# Substitutions in a minibinder against a sponge death domain protein

The target is a death domain-containing protein from Amphimedon queenslandica.

Target sequence: MADVMIGHAYCNLSINIRDLDDVFEELMSIDYSQWKTLGVLLGLFYHTLGAIDENCRGNVKKCLMECMAAWLQSEDKVREKGGPSWSSLAIALEKIGANDIASNIRTKYCRP

Starting binder sequence: SSREFRRYLEKRMEELLRRRLSDREALDKFDEAHIEYMDEFVEEKRAEGESPEEILRELNEFLDDFEELYEELEEKLRRRN

Predicted complex (target, then binder):
């Protein structure tokens, strides 16, 4: 009982830039070319993603990392889309069809 | 579809250009419309049983279209000043 309640609360808790390494590790098998689409679904504006794209010069792995950093810092409309949390990330991943990654995140951070 | 997406955002662009908004406010509201359209599109197509691969392909087309429309709005805002 207590462990189930703690797990649910944990996956909905706000995470932040200190969690970037953990977030990126969970995304290691993602199709990196989808970083911009993922960013939009997390609430990031075109100008934020465009600036990242310019800075990364086609390095999609670096683009994903900078995109996740912007998300973890609640840029643009991220807060309105649920804010940075493991649950919000899993939801966005499901929207782009990355269901295996989302399921692993839910199992690891959103224990029933 | 790409045509429905473009028509929706072109209509939104015209509405934003008629309002007394700063360039930043107009561009941010245009971005918000794009974000909400993509989110609602995904929910609709998943409910209709469309494959994840096909949904993602369409979202990527929307992103390409949005880039063009965003630049168009920037140009129109520049010209009104």
């Amino acid at each position: 009982m207590a462990d189930v309640m703690i797990g649910h609360a944990y996956c909905n808790l706000s995470i932040n830039i200190r969690d970037l390494d953990d977030v990126f590790e969970e995304l290691m098998s993602i199709d990196y070319s989808q970083w911009k689409t993922l960013g939009v679904l997390l609430g990031l504006f075109y100008h934020t993603l465009g600036a990242i794209d310019e800075n990364c010069r086609g390095n999609v792995k670096k683009c994903l990392m900078e995109c996740m950093a912007a998300w973890l810092q609640s840029e643009d409309k991220v807060r309105e889309k649920g804010g940075p949390s493991w649950s919000s990330l899993a939801i966005a991943l499901e929207k782009i069809g990355a269901n295996d990654i989302a399921s692993n995140i839910r199992t690891k951070y959103c224990r029933p | 579809s790409s045509r429905e997406f473009r028509r929706y955002l072109e209509k939104r662009m015209e509405e934003l250009l008629r309002r007394r908004l700063s360039d930043r406010e107009a561009l941010d509201k245009f971005d918000e419309a794009h974000i909400e359209y993509m989110d609602e599109f995904v929910e609709e197509k998943r409910a209709e049983g469309e494959s994840p691969e096909e949904i993602l392909r369409e979202l990527n087309e929307f992103l390409d279209d949005f880039e063009e429309l965003y630049e168009e709005l920037e140009e129109k805002l520049r010209r009104r000043n």

However plausible they look, all structures and binding effects here are computed predictions, not measurements.

## 1. D39→L

Problem: After D39→L in its second helix, does the binder hold the target more or less avidly?

Solution: Far less avidly, the prediction says. In the starting design, our baseline, D39 forms salt bridges with target K81 and K95. Leucine has no charge to offer these lysines, which may explain why the variant cannot be placed reliably on the target.

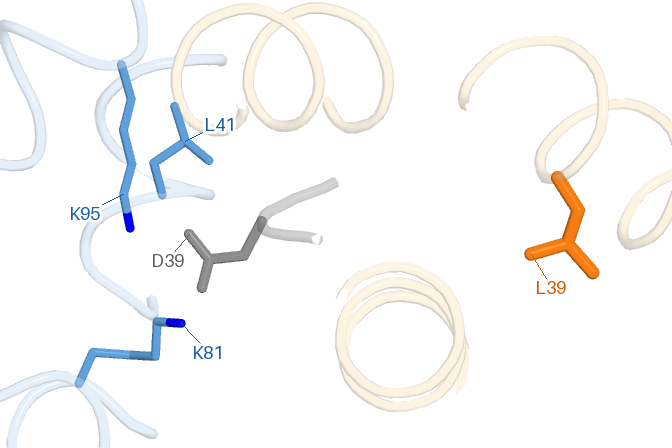
D39→L overlaid on the baseline pose, with the old side chain gray, the new one orange, and target L41, K81 and K95 blue. Each close-up shows one of several predicted models, with close polar atoms joined by dashes; some don't hold up in repeat predictions, and the text doesn't count them.

## 2. D31→F

Problem: I only have budget for variants that improve binding. Does D31→F qualify?

Solution: It doesn't; predicted binding drops sharply. D31, in binder helix 2, rests against target F45 and Y46 and hydrogen-bonds to the Y46 backbone. With phenylalanine, no dependable bound arrangement emerges, plausibly because the bulky ring cannot make that bond.

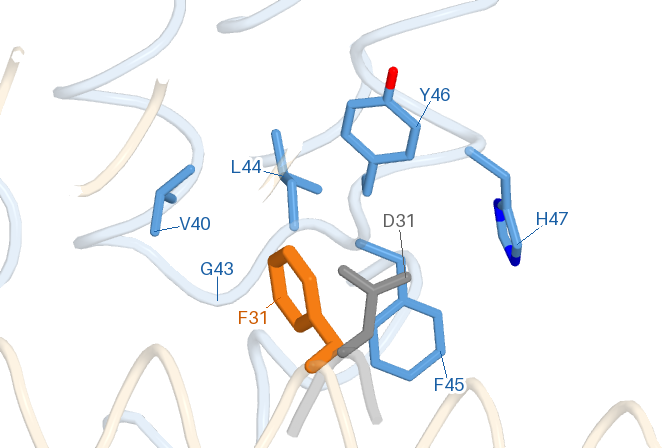
D31→F beside target V40, F45, Y46 and H47.

## 3. E36→M

Problem: With E36→M, does the binder become less sticky toward the target?

Solution: No, it is predicted to be about equally sticky. Neither side chain at this helix 2 position keeps a lasting contact with the target, so there seems little to gain or lose. The baseline stands.

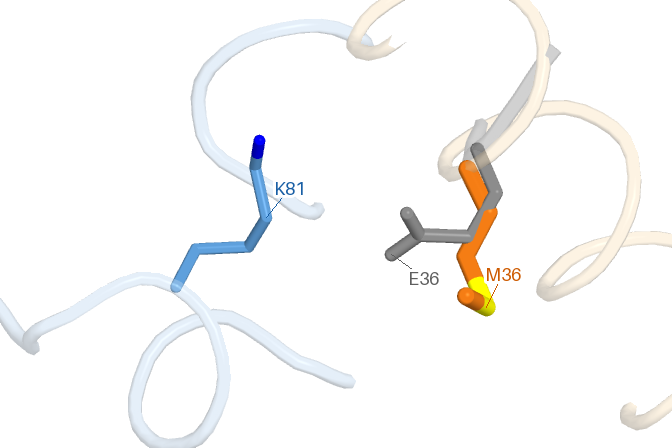
E36→M shown with target K81.

## 4. L56→F

Problem: Rank L56→F against the baseline: which binds more strongly?

Solution: The baseline, as modelled. L56, in binder helix 3, lies against target Q34 and I96. Phenylalanine keeps Q34 but trades I96 for target T37, and binder N60 loses its hydrogen bond to target Q34. The rigid ring may fit poorly beside I96.

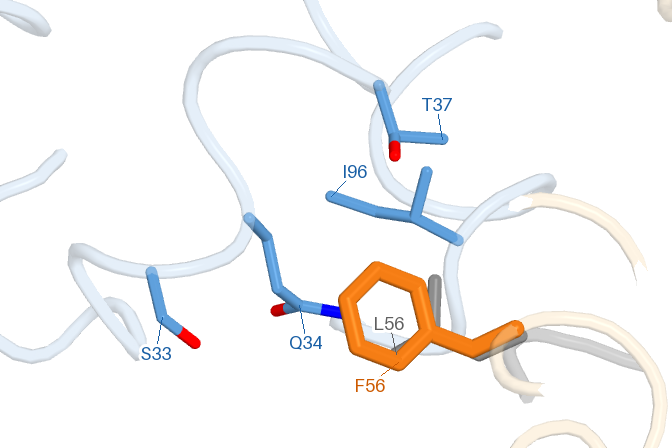
L56→F among target S33, Q34, T37 and I96.

## 5. V42→W

Problem: What's the verdict on V42→W?

Solution: Neutral, with predicted binding about unchanged. Both residues meet target K95 from helix 2. Binder R24 gains contact with target H47, but binder D39 loses its salt bridge to K95, and binder L56 and L59 part from target Q34 and T37, respectively. These shifts may offset one another; valine stays.

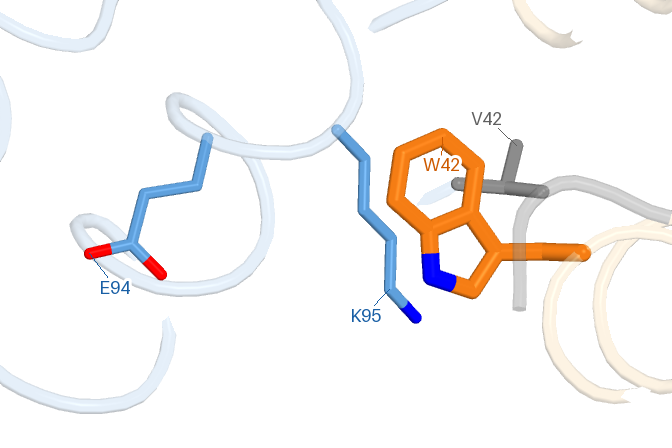
V42→W near target E94 and K95.

## 6. E71→R

Problem: After E71→R, is binding more or less avid?

Solution: Apparently neither; computed binding is much the same. E71, in binder helix 3, has no persistent partner on the target, and arginine only grazes target Y46. The charge reversal is probably too peripheral to matter, and it is not kept.

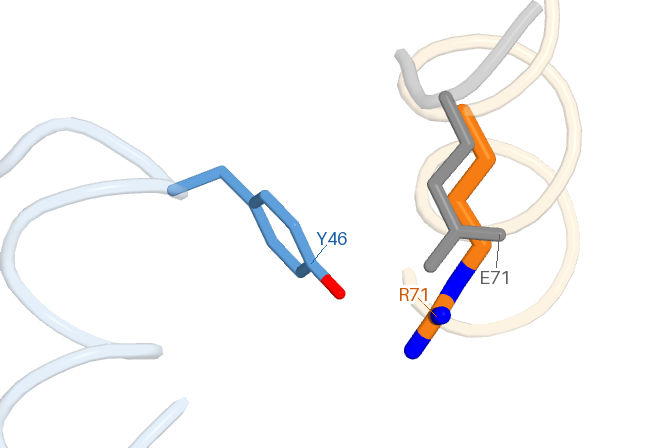
E71→R shown with target Y46.

## 7. M38→L

Problem: If only improved binders fit the budget, does M38→L qualify?

Solution: It doesn't; expected binding goes down. Both side chains touch target V40 from helix 2. Binder R46 gains a hydrogen bond to the backbone of target E94, while binder L63 loses contact with target K36. Branched leucine may settle less well than flexible methionine, though the local contacts show no clear cause.

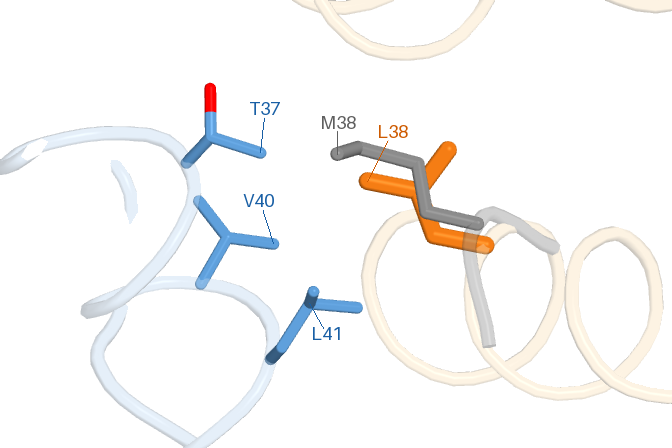
M38→L beside target T37, V40 and L41.

## 8. R24→Q

Problem: Does R24→Q make the binder less sticky?

Solution: No, it is about as sticky in the prediction. Arginine and glutamine alike only brush target H47 from helix 2, so the positive charge seems to contribute little. R24 remains.

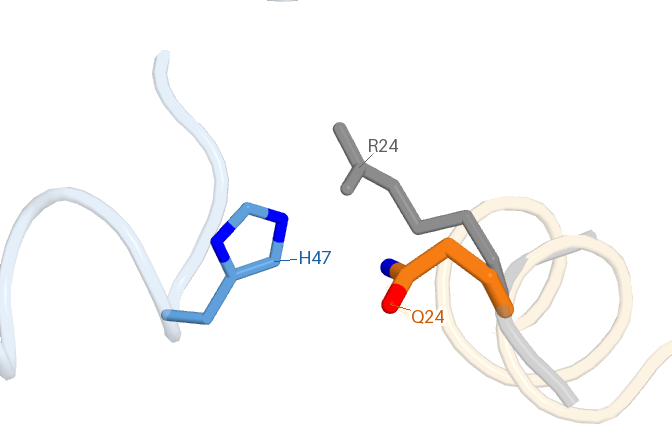
R24→Q near target H47.

## 9. D39→P

Problem: Rank D39→P against the baseline: which holds the target more strongly?

Solution: The baseline, by a wide predicted margin. Proline touches target L41 but gives up the salt bridges to target K81 and K95. New contacts from binder R46 to target K95 and the E94 backbone do not compensate. Proline may also strain helix 2, but leucine's similar result points to the missing charge.

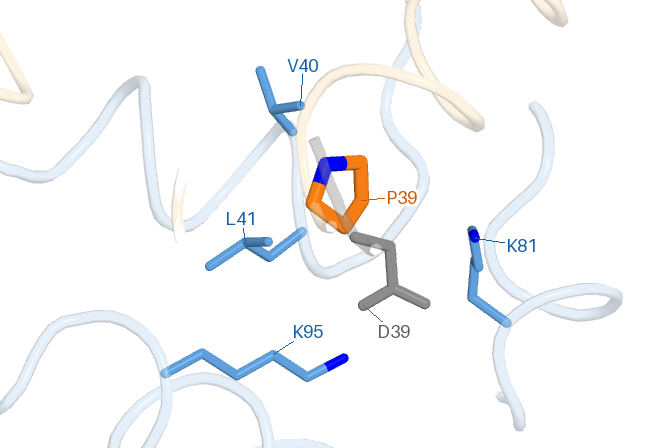
D39→P among target V40, L41, K81 and K95.

## 10. D31→T

Problem: What's the verdict on D31→T?

Solution: Unfavourable, with much weaker predicted binding. Threonine still meets target F45 but loses both the packing and the backbone hydrogen bond at target Y46. Binder M38 now reaches target L41, and binder E67 forms a salt bridge with target K36, yet these gains appear unable to replace the hold on Y46.

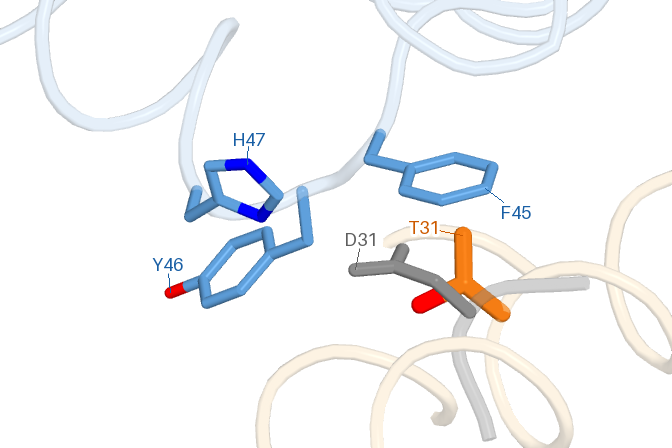
D31→T beside target F45, Y46 and H47.

## 11. I35→Y

Problem: After I35→Y, does the binder bind more or less avidly?

Solution: Much less avidly, by prediction. I35, in binder helix 2, nestles among target V40, G43, F45 and K81. The tyrosine variant has no trustworthy placement on the target, suggesting that this largely nonpolar spot cannot accommodate a big ring with a polar tip.

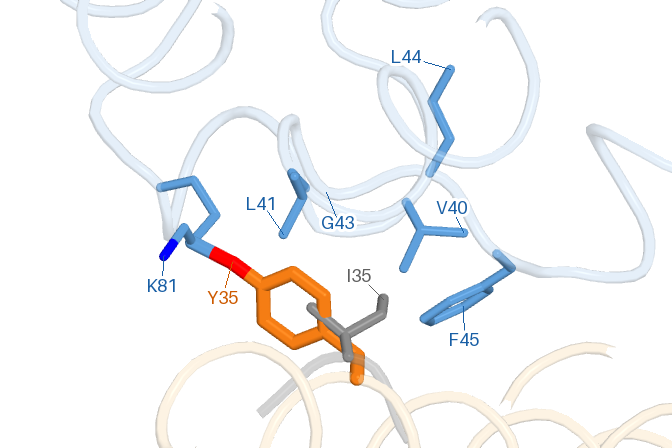
I35→Y among target V40, G43, F45 and K81.

## 12. L56→M

Problem: I can only afford variants that improve binding. Does L56→M qualify?

Solution: It doesn't; modelled binding is flat. Methionine keeps target Q34 and I96 and adds T37. Binder R46 bonds to the target E94 backbone and binder P52 meets target G97, while binder N60 loses its bond to target Q34. Phenylalanine loses that bond too, so retaining I96 may help explain why methionine is tolerated.

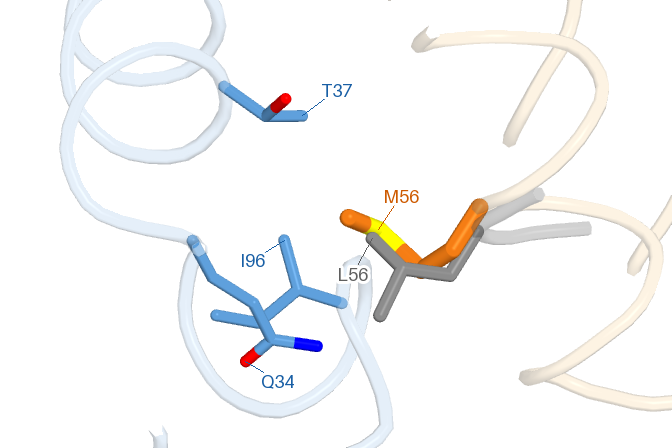
L56→M beside target Q34, T37 and I96.

## 13. H34→M

Problem: With H34→M, does the binder lose stickiness?

Solution: No, it is expected to stick about equally well. Histidine and methionine both lean on target V40 from helix 2, and a greasier side chain seems to add nothing. The starting design is still the baseline.

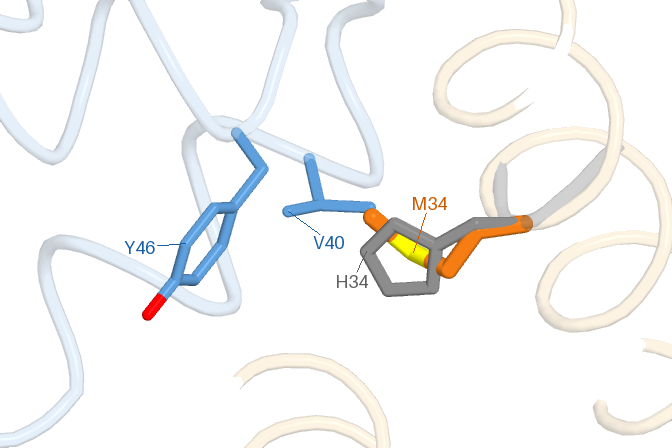
H34→M near target V40 and Y46.

## 14. N60→L

Problem: Rank N60→L against the baseline: which is stronger?

Solution: The baseline is predicted to bind more strongly. N60, in binder helix 3, hydrogen-bonds to target Q34 and T37. Leucine makes neither bond and only skims T37, while binder L56 slips away from target I96. This site appears to need a polar group.

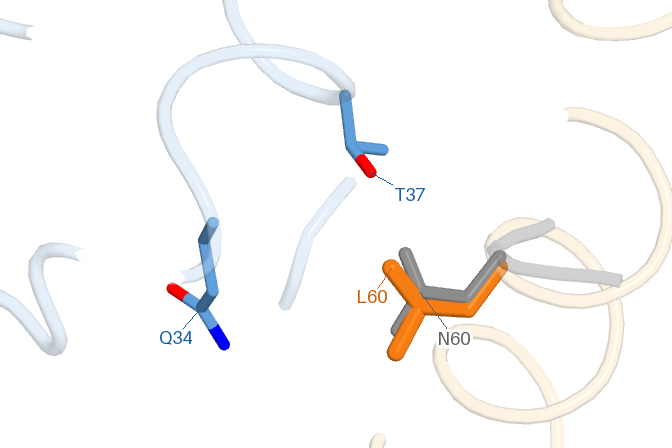
N60→L beside target Q34 and T37.

## 15. Y70→F

Problem: What's the verdict on Y70→F?

Solution: Neutral; computed binding hardly moves. Y70, in binder helix 3, sits against target Y46. Phenylalanine keeps that contact and adds target H47, so the ring seems sufficient without its hydroxyl. The baseline keeps tyrosine.

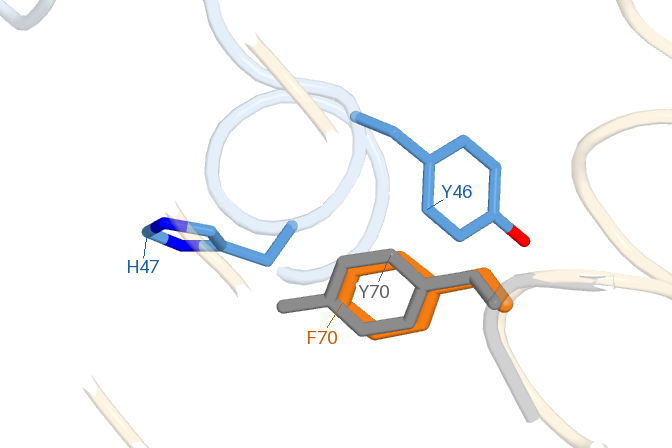
Y70→F near target Y46 and H47.

## 16. H34→Q

Problem: After H34→Q, does the binder hold on more or less avidly?

Solution: More avidly, the prediction suggests. Histidine rests on target V40, whereas glutamine hardly reaches it, so the contacts do not explain the gain. This variant becomes the baseline, carrying binder Q34 forward.

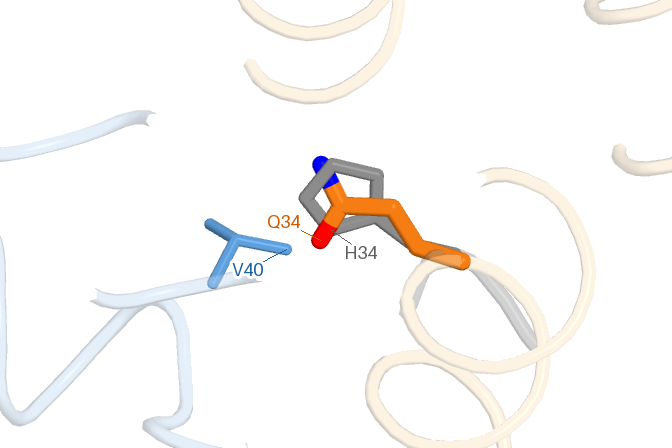
H34→Q shown with target V40.

## 17. D31→E

Problem: My budget covers only improvements. Does D31→E, added to the new baseline, qualify?

Solution: It qualifies; predicted binding goes up. Glutamate preserves the contacts with target F45 and Y46, including the backbone hydrogen bond. It also lies against target H47 and hydrogen-bonds to both its backbone and its side chain. Elsewhere, binder Q34 settles onto target V40, and binder D39 onto target K81.

Unlike phenylalanine or threonine, glutamate retains a carboxylate, and its extra carbon probably brings that group within reach of more hydrogen-bond donors. The substitution is kept.

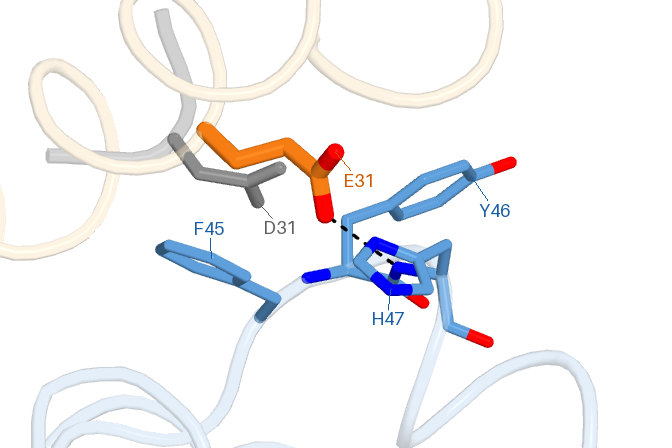
D31→E beside target F45, Y46 and H47.

## What this target wants from a binder

The best design carries H34→Q + D31→E and is predicted to bind far better than the start, with a confidently modelled interface.

Final binder sequence: SSREFRRYLEKRMEELLRRRLSDREALDKFEEAQIEYMDEFVEEKRAEGESPEEILRELNEFLDDFEELYEELEEKLRRRN

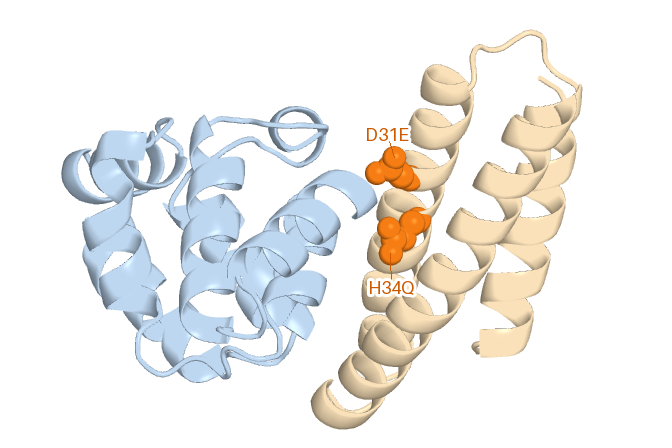
The final complex, with the target pale blue, the binder pale orange, and the side chains from H34→Q + D31→E as orange spheres.

The predictions favor two acidic anchors on binder helix 2. Position 31 does best with glutamate, bonded to target Y46 and H47, and position 39 with aspartate, paired with target K81 and K95. Between them, isoleucine suits position 35 beside target F45, while glutamine at 34 and methionine at 38 are the preferred partners for target V40. Binder E32 and E43 add salt bridges to target K77 and K95, respectively, though no variant tests them.

On helix 3, the predictions favor leucine or methionine at 56, in reach of target I96, and a hydrogen-bonding asparagine at 60, facing target Q34 and T37. Either tyrosine or phenylalanine serves at 70. The substitutions tried at binder positions 24, 36, 42 and 71 make little difference.

The predictions argue most strongly against removing the acid at binder position 31 or 39, or placing tyrosine at 35. They also discourage leucine at 38 or 60 and phenylalanine at 56. Above all, they favor keeping the polar anchors, since new contacts elsewhere do not make up for losing one.